# Side-chain swaps in a nanobody against a Photobacterium TonB domain protein

The target was a TonB C-terminal domain-containing protein from Photobacterium: MRHFLIVLFIMFSVSACSSRQDECNTVNNCAAKVVNRIQQNLILEQDYYGKKAVVNLSLDNKSNLEYVEVVENNGGPSFEKAIIKAVSSTFPYEPLLTLSESEYSEFMDIKLTITPFK

The starting nanobody, numbered sequentially like the target, was: EVQLVESGGGLVQAGGSLRLSCAASGRTDDLLVMGWFRQAPGKERTFVARIWVYGGSTYYADSVKGRFTISRDNAKNTVYLQMNSLKPEDTAIYYCAALVSAGKNFKYDYWGQGTQVTVSS

Folding the sequences together gives this model.
Amino acid sequence: MRHFLIVLFIMFSVSACSSRQDECNTVNNCAAKVVNRIQQNLILEQDYYGKKAVVNLSLDNKSNLEYVEVVENNGGPSFEKAIIKAVSSTFPYEPLLTLSESEYSEFMDIKLTITPFK
Amino acid sequence: EVQLVESGGGLVQAGGSLRLSCAASGRTDDLLVMGWFRQAPGKERTFVARIWVYGGSTYYADSVKGRFTISRDNAKNTVYLQMNSLKPEDTAIYYCAALVSAGKNFKYDYWGQGTQVTVSS
Repeated sequence: MRHFLIVLFIMFSVSACSSRQDECNTVNNCAAKVVNRIQQNLILEQDYYGKKAVVNLSLDNKSNLEYVEVVENNGGPSFEKAIIKAVSSTFPYEPLLTLSESEYSEFMDIKLTITPFK
Repeated sequence: EVQLVESGGGLVQAGGSLRLSCAASGRTDDLLVMGWFRQAPGKERTFVARIWVYGGSTYYADSVKGRFTISRDNAKNTVYLQMNSLKPEDTAIYYCAALVSAGKNFKYDYWGQGTQVTVSS
């Protein structure tokens, strides 16, 4: 009986920590998650290193991607396509919807600078 | 080049449902967005819904929100428009469209021939 109670406490603590680690709950933490997801989805080629792109994107109130626009790019058309694929693959991102309305509004219009380094 | 072929149109009573399909073929690896438009008799073609090929983000015209659902199957070459609670004003030719370039304007590059949807009262 007492061994069972100790095991339940440990299991609950691990589960709670894992759930909180997999979710975002602040603007800064959620921004880091979004950036990391975009980076994971961005397929880089050797000729992109040292290049720069600036990207505007917008989300609706359900974290769906409304648009993405590459407004600066010195890495060529394939770099632009890779960026658009990475951004579109990242959304919708439902963990953002746990933020308050005012916090979520920080993500409705996003500007990114992408500068791949080795 | 990309070919788009719509199917699933027909005659349905008001309150009924239809599911439209749009099969994409040809050079489909550059597709970014697929969508549906409609044109009622004597009217301009108007936007209905779109879906991003990557990630699956969706957007709907206000007139169809909550009644229509756009989706894409796992094969990634076919999009669907599930139309529920149909009304006579939904009567139109429905066109599938596809876009290979991004931007705010959504200038669609490819269009299907259209499928007729008629909703009787």

All structures and changes in binding described here were computed, not measured.

## Leu31Ile + Val53Ile + Lys104Arg

This design was predicted to bind more tightly than the starting nanobody and became the parent. In CDR3, Lys104 had rested against Tyr67 on a target strand. Arginine kept that contact, added a hydrogen bond to the tyrosine and reached target Glu69, packing against it and forming a salt bridge. The backbone of binder Gly55 also gained a hydrogen bond to that of target Ser88.

Positions 31 in CDR1 and 53 in CDR2 made no lasting contact before or after. Arginine's long reach and broad charged tip offer the likeliest explanation, although the swaps were not separated.

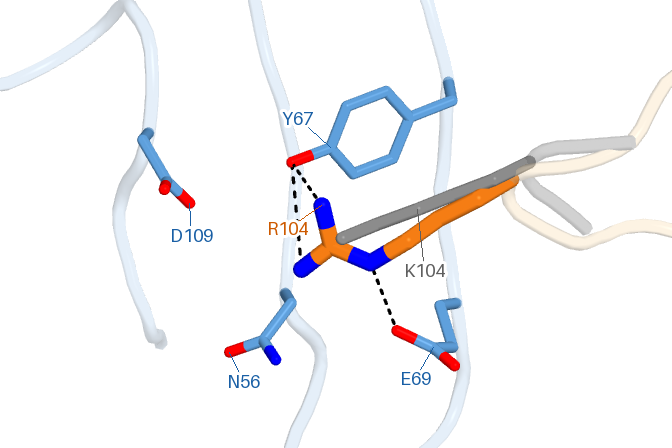
Lys104Arg near target Asn56, Tyr67, Glu69 and Asp109, with the old side chain gray, the new one orange and target residues blue. The close-ups each come from a single predicted structure, whose polar contacts are dashed; the discussion ignores those that don't recur across predictions.

## Leu99Ala

Predicted affinity rose again, making this design the new parent. Neither leucine nor alanine at this CDR3 position touched the target steadily, but contacts shifted elsewhere. Binder Ala102 left target Ile84 and formed a backbone hydrogen bond with target Val68, while binder Trp52 gained packing against target Tyr67. The bond from binder Gly55 disappeared, as did Arg104's packing on target Glu69, though the salt bridge survived. The smaller side chain may have let CDR3 settle along the target strand.

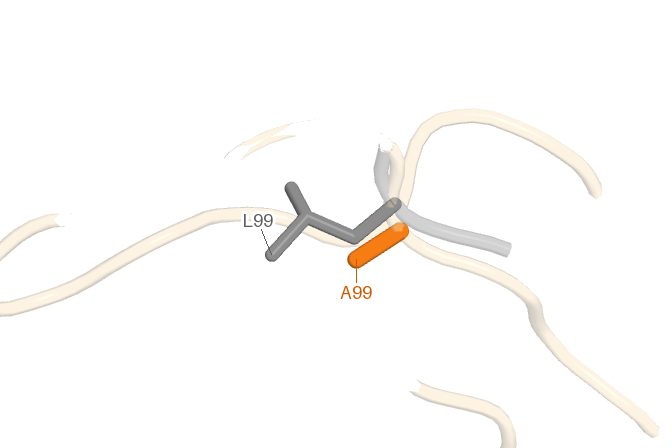
Leu99Ala, with no target residue near enough to be drawn.

## Ser57Ala + Gly103Ala

The pair ranked far below the parent and was dropped. In CDR2, Ser57 had nestled against Asn64 and Leu65 in a target loop, hydrogen bonding to the backbone of Leu65 and Phe91. Alanine, lacking a hydroxyl, kept only the Asn64 contact, and neighbouring binder Thr58 lost its bond to that residue.

In CDR3, Ala103 gained a backbone bond to target Val68 and packing on Glu69, while binder Tyr59 picked up target Leu65. These gains apparently could not replace the serine's bonds.

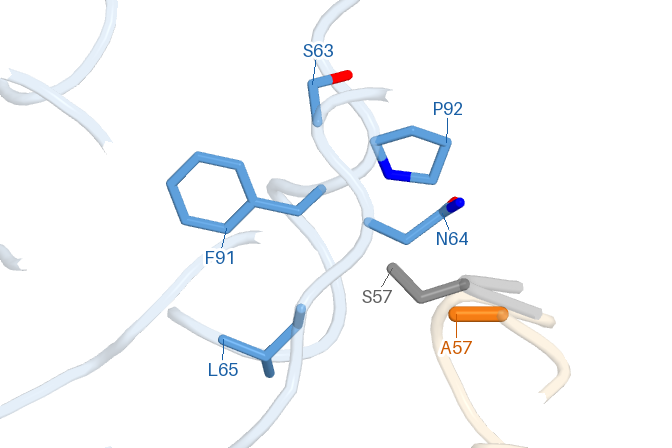
Ser57Ala beside target Asn64, Leu65, Phe91 and Pro92.

## Asp30Gln + Tyr54Arg + Phe106Arg

This design was expected to be a much weaker binder, and the parent stayed. No reliable bound structure emerged, so only the old contacts offer clues. Asp30 in CDR1 had formed a salt bridge with target Lys81, which neutral glutamine cannot do. Tyr54 in CDR2 had lain across Lys85, Ser88 and Ser89 on the same target helix, where arginine would bring positive charge close to lysines. Phe106 in CDR3 had only grazed target Glu66.

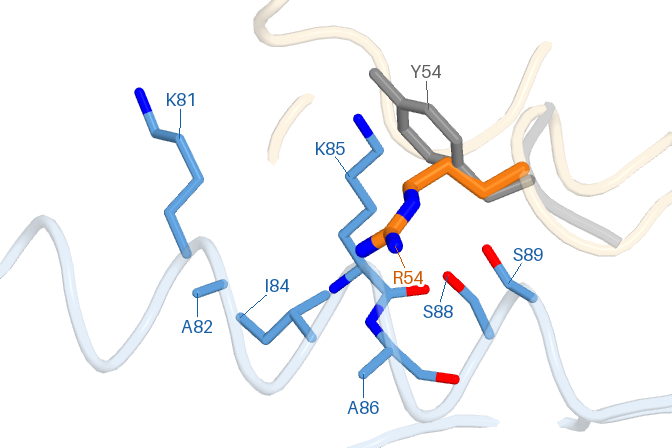
Tyr54Arg laid onto the parent's pose, near target Lys81, Lys85, Ser88 and Ser89.

## Leu32Gln + Gly55Ser + Gly103Asn

Predicted affinity fell sharply, and the swaps were discarded. The model could not place this nanobody with confidence. Leu32 in CDR1 had covered target Ile84, a hydrophobic partner poorly suited to glutamine. Binder Gly55 had skimmed the target around Ser88 and Phe91, and Gly103 had skimmed the strand from Tyr67 to Glu69. Added side chains could have crowded either spot, but no single swap could be blamed.

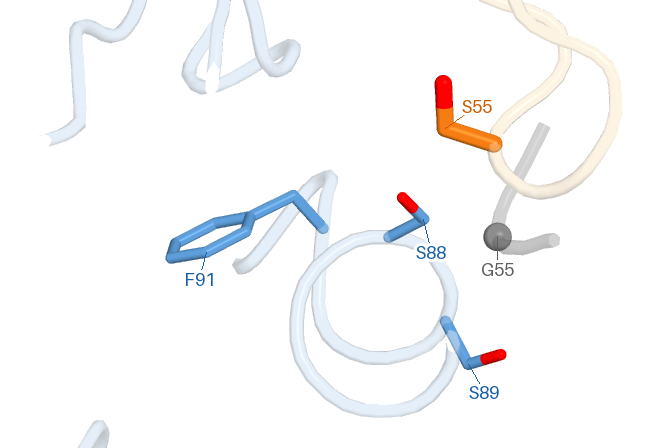
Gly55Ser near target Ser88, Ser89 and Phe91.

## Arg104Ser + Asn105Val

These CDR3 swaps ranked much lower than the parent and were not kept. Serine only brushed target Glu69, giving up arginine's salt bridge along with its packing and hydrogen bond at target Tyr67. Binder Ala102 lost its backbone bond to target Val68 and returned to Ile84. Position 105 had no steady partner in either form, so the short, uncharged serine was the more probable cause.

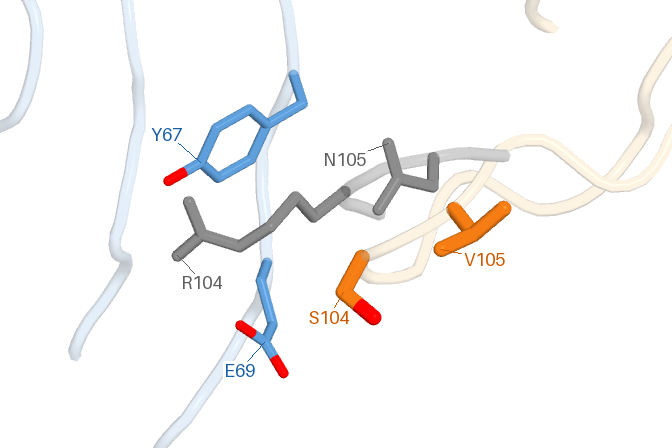
Arg104Ser + Asn105Val with target Tyr67 and Glu69.

## Arg50Gln + Ser57Gly + Phe106Ser

The design was predicted to bind far more weakly, with no dependable pose, and was set aside. Arg50 in CDR2 and Phe106 in CDR3 had both been at the fringe of target Glu66. Glycine at 57 removed the side chain that had gripped the target's Leu65 and Phe91 backbone. That seems the clearest loss, though removing a positive charge near Glu66 may have contributed.

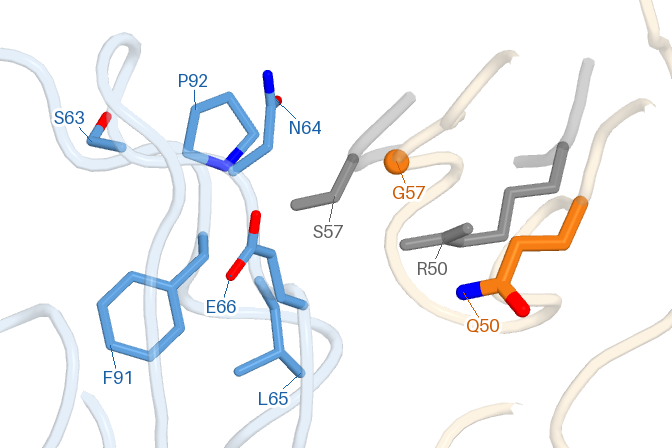
Ser57Gly + Arg50Gln near target Asn64, Leu65, Glu66 and Phe91.

## Ser57Gln + Ala102Trp + Arg104Tyr

This combination also ranked far lower and left the parent unchanged. Its placement was uncertain. Glutamine can hydrogen bond, but was probably too long for the serine's niche by target Leu65. Tryptophan added bulk where the binder's backbone had met target Val68, and tyrosine could not reproduce arginine's salt bridge to target Glu69.

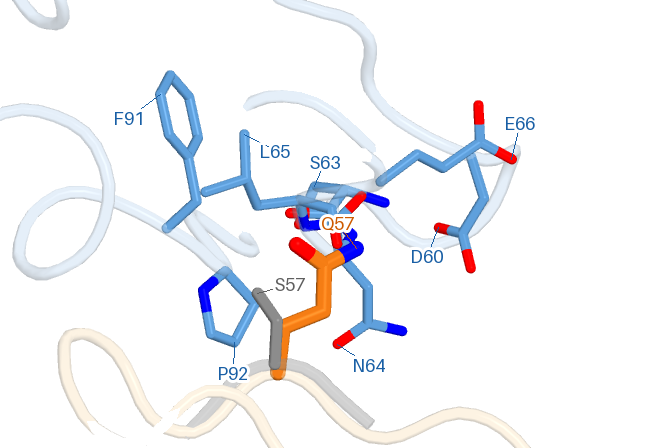
Ser57Gln laid onto the parent's pose, near target Asn64, Leu65 and Phe91.

## Trp52Phe + Ala102Pro + Arg104Lys

Predicted affinity was much lower, so the parent was retained. Trp52 in CDR2 had spanned target Leu65, Tyr67, Val68 and Ser88 and hydrogen bonded to the Leu65 backbone. Phenylalanine kept only the packing on Leu65. Pro102, which has no backbone NH to donate, lost the bond to target Val68 and leaned on Ile84 instead. Lys104 still touched target Tyr67 but formed neither the hydrogen bond nor the salt bridge. With losses at every site, the blame could not be divided.

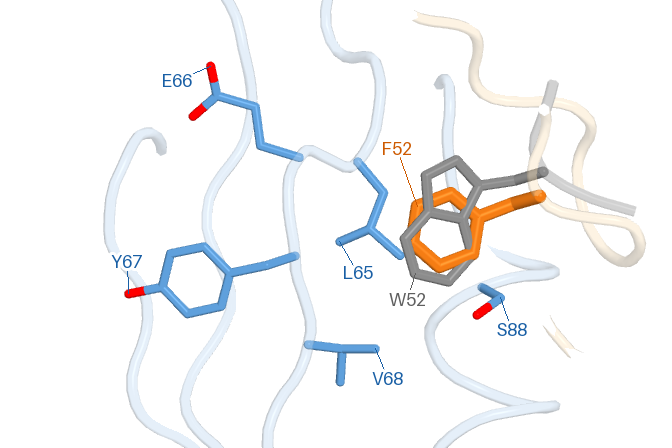
Trp52Phe among target Leu65, Glu66, Tyr67, Val68 and Ser88.

## Gly56Ile

This swap ranked below the parent and was not adopted. Gly56 in CDR2 had hovered by target Phe91 and Pro92, and isoleucine packed against the proline. However, binder Tyr54 traded its packing on target Ser88 for backbone hydrogen bonding to Ser89. The loop may have needed glycine's conformational freedom more than an added hydrophobic contact.

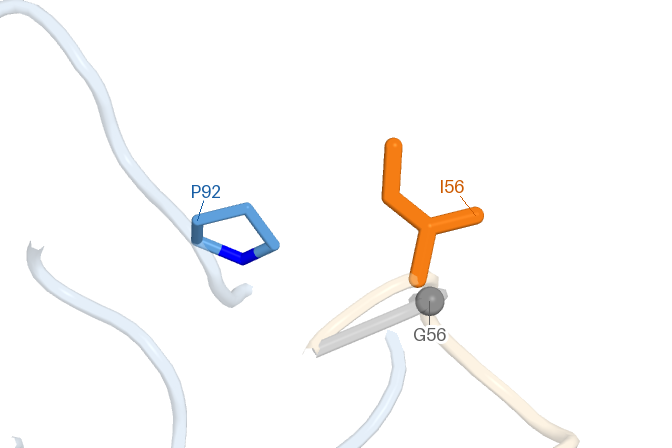
Gly56Ile next to target Pro92.

## Tyr54Arg + Gly56Val

A far weaker binder was expected from this pair, which had no trustworthy pose and was dropped. Arginine again replaced the binder's aromatic ring with a positive charge beside target Lys85. Valine put a branched side chain near target Phe91 and Pro92, where isoleucine had already been unfavorable. Both swaps could have disturbed the tip of CDR2.

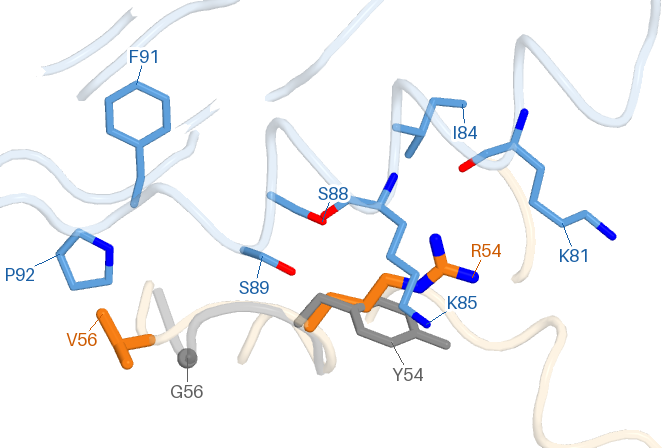
Tyr54Arg + Gly56Val laid onto the parent's pose, near target Lys85, Ser88, Phe91 and Pro92.

## Gly103Thr

Predicted affinity was lower, and the parent kept its glycine. Threonine only grazed target Tyr67 and Val68, adding nothing firm. Meanwhile, binder Ala102 exchanged its backbone bond to target Val68 for packing on Ile84, and binder Trp52 lost target Tyr67. The branched side chain seemed to hinder CDR3's close approach to the strand.

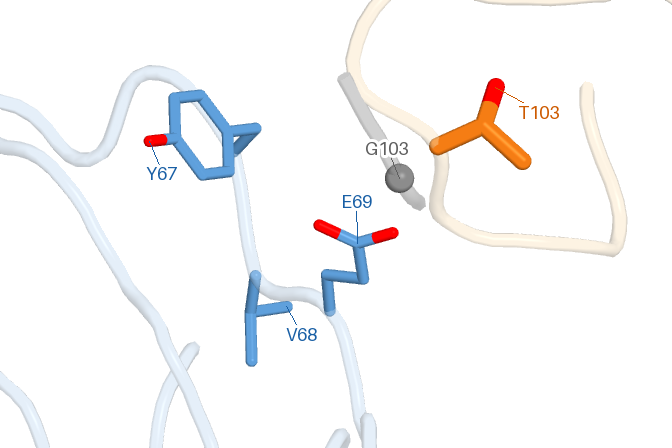
Gly103Thr facing target Tyr67, Val68 and Glu69.

## Gly55Pro + Ser57Val + Ala102Gln

This design ranked far lower and was not carried forward. No convincing complex was modelled. Proline would restrict the CDR2 backbone near target Ser88, and valine has no hydroxyl for the backbone of target Leu65 and Phe91. Glutamine enlarged the CDR3 residue that had bonded to target Val68. Any of these could have mattered.

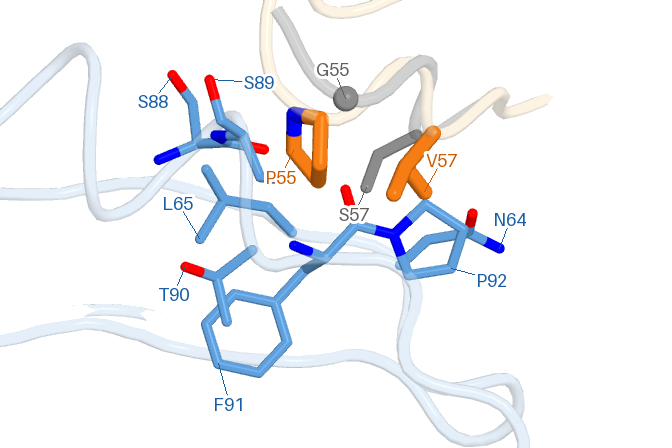
Ser57Val + Gly55Pro laid onto the parent's pose, near target Leu65, Ser88 and Phe91.

## Ser57Thr

Threonine was predicted to bind much more weakly, so serine stayed. Despite retaining a hydroxyl, binder Thr57 lost the hydrogen bonds to target Leu65 and Phe91 and packed only on Asn64. As in the Ser57Ala design, binder Thr58 lost its bond to target Asn64 and Tyr59 found new contacts nearby. This isolated swap suggests a site that needed both the hydroxyl and serine's small size, with no room for an extra methyl group.

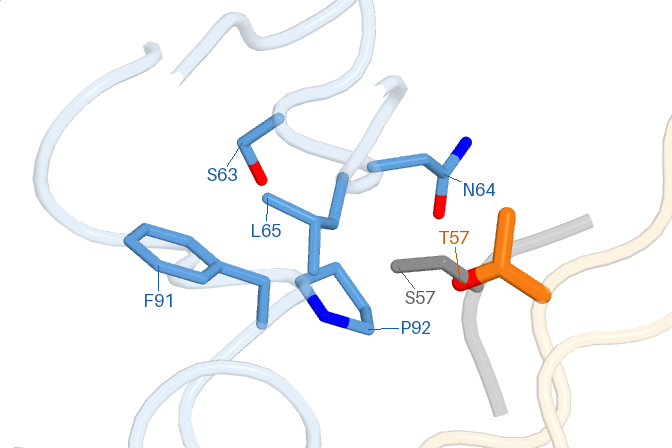
Ser57Thr beside target Asn64, Leu65, Phe91 and Pro92.

## Leu32Tyr + Trp52Phe

The pair was expected to be a stronger binder and became the parent. Tyr32 in CDR1 packed on target Ile84, as leucine had, perhaps covering it better with a broad ring. Phe52 in CDR2 packed on target Leu65 and Glu66, but gave up tryptophan's hydrogen bond and its reach to Tyr67, Val68 and Ser88. These contacts did not readily explain the gain. They did show that phenylalanine, earlier part of an unfavorable combination, could be accommodated.

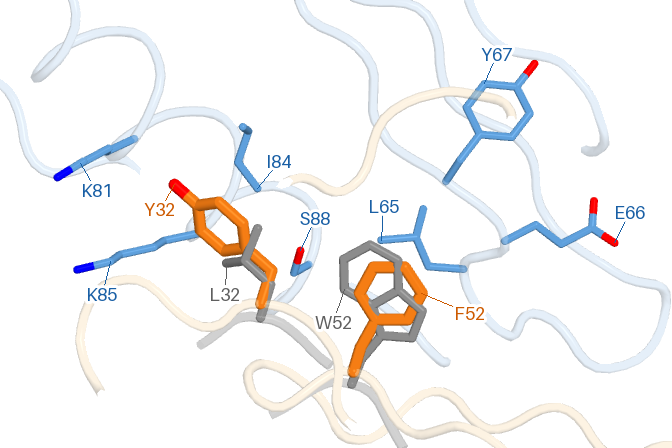
Trp52Phe + Leu32Tyr near target Leu65, Glu66, Ile84 and Ser88.

## Tyr54Val

Predicted affinity dropped steeply against the new parent, and the swap was discarded. Binder Tyr54 had covered target Lys85 and Ser88, whereas valine sat against Lys81, Ile84 and Lys85. Binder Asp30 lost its salt bridge to target Lys81, and Ser57 lost its packing on target Asn64. New contacts to Lys81 from binder Asp29 and Tyr32 did not compensate. The large ring probably helped position the nanobody along the helix.

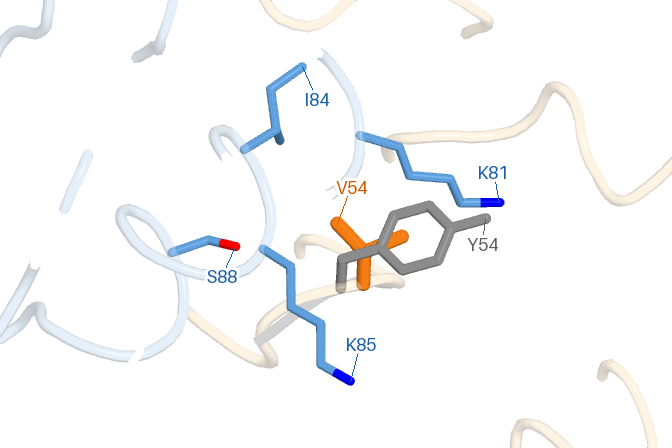
Tyr54Val with the old binder laid onto the new pose, near target Lys81, Ile84, Lys85 and Ser88.

## Asp29Ser + Tyr54Lys + Arg104Gly

This design ranked far below the parent, lacked a reliable pose and was dropped. Asp29 in CDR1 had only brushed target Lys85, but removing it while adding Lys54 made the binder more positive opposite the target's lysines. The tyrosine ring was lost too, and glycine at 104 removed the side chain that had held target Tyr67. Both helix and strand contacts were probably compromised.

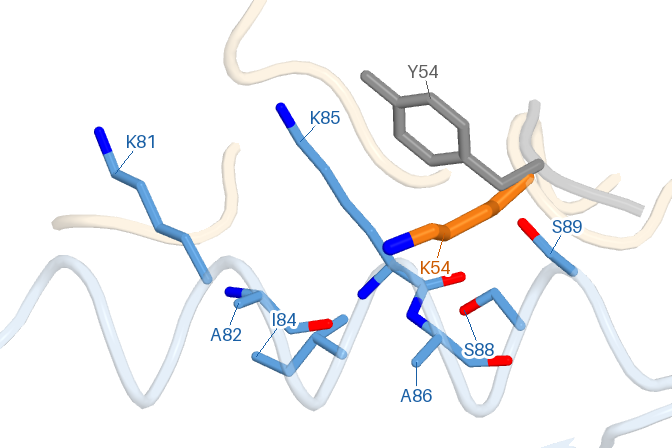
Tyr54Lys laid onto the parent's pose, near target Lys81, Lys85, Ser88 and Ser89.

## Phe52Trp + Phe106Leu

Predicted affinity was essentially unchanged, and the parent remained. Binder Trp52 regained the hydrogen bond to target Leu65 and packing on Val68 and Ser88, while Leu106 lost phenylalanine's faint contact with target Glu66. Binder Tyr32, Tyr54 and Gly55 added contacts along the target helix, but Ala102 lost its bond to target Val68. Either aromatic residue seemed workable at 52, hinting that Tyr32 had supplied the earlier gain, though no design isolated it.

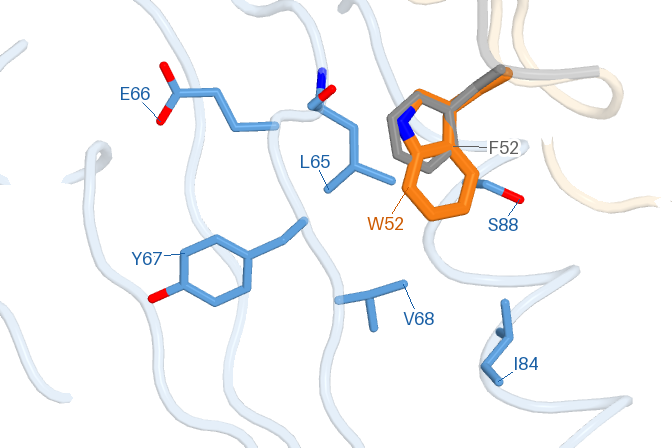
Phe52Trp among target Leu65, Val68, Ile84 and Ser88.

## Gly56Pro

This design was predicted to bind more weakly and was not kept. Proline packed against target Phe91 and Pro92, which glycine had only skimmed. As with isoleucine, binder Tyr54 left target Ser88 for a backbone bond to Ser89, and this time binder Thr58 also lost its bond to target Asn64. Filling this space again appeared to shift CDR2 unfavorably.

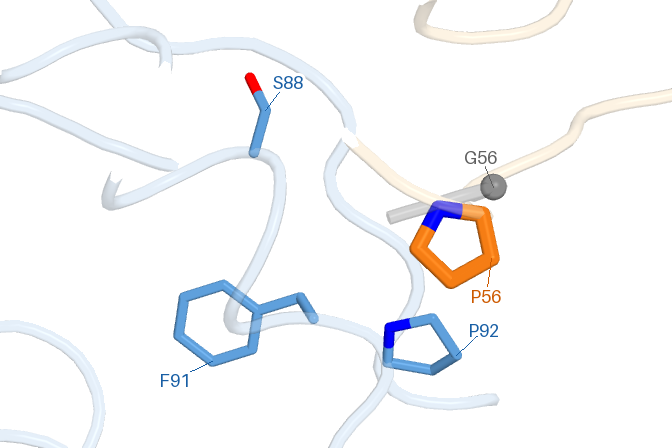
Gly56Pro near target Ser88, Phe91 and Pro92.

## The resulting nanobody

The best design carried Leu31Ile + Leu32Tyr + Trp52Phe + Val53Ile + Leu99Ala + Lys104Arg. It was predicted to bind far more tightly than the starting nanobody, with a confidently modelled interface.

Its sequence was: EVQLVESGGGLVQAGGSLRLSCAASGRTDDIYVMGWFRQAPGKERTFVARIFIYGGSTYYADSVKGRFTISRDNAKNTVYLQMNSLKPEDTAIYYCAAAVSAGRNFKYDYWGQGTQVTVSS

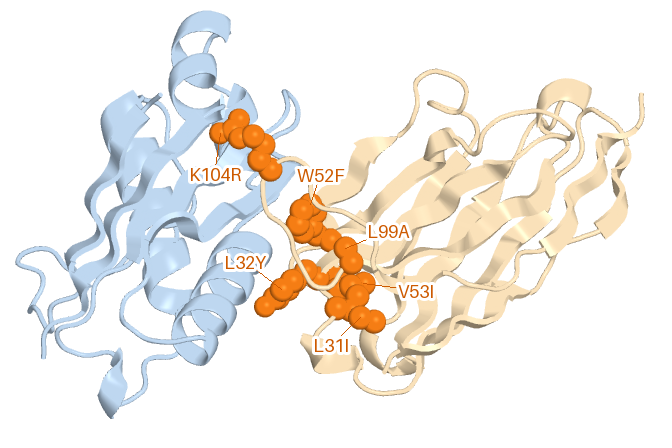
The whole final complex, with the target pale blue, the binder pale orange and side chains that differ from the start as orange spheres.

## What the predictions favored against this target

At the target loop around Asn64 and Leu65, the predictions favored binder Ser57, small and able to hydrogen bond to backbone, supported by Thr58 and a phenylalanine or tryptophan at 52. Along the target helix, they favored Asp30 opposite Lys81, Tyr32 over Ile84 and Tyr54 across Lys85 and Ser88.

On the target strand, binder Arg50 bonded to the Glu66 backbone, and small Ala102 and Gly103 paired with the Val68 backbone, apparently helped by alanine at 99. Binder Arg104 packed against and hydrogen bonded to target Tyr67. Its salt bridge to Glu69 was not a steady feature of the final model.

The predictions argued against replacing binder Ser57, even with threonine, and against adding side chains at Gly56 or Gly103. Designs that put a small or positive residue at 54, or gave up Arg104, also ranked lower, although most carried other swaps too. New contacts tended not to help when they displaced those already holding the loops in place.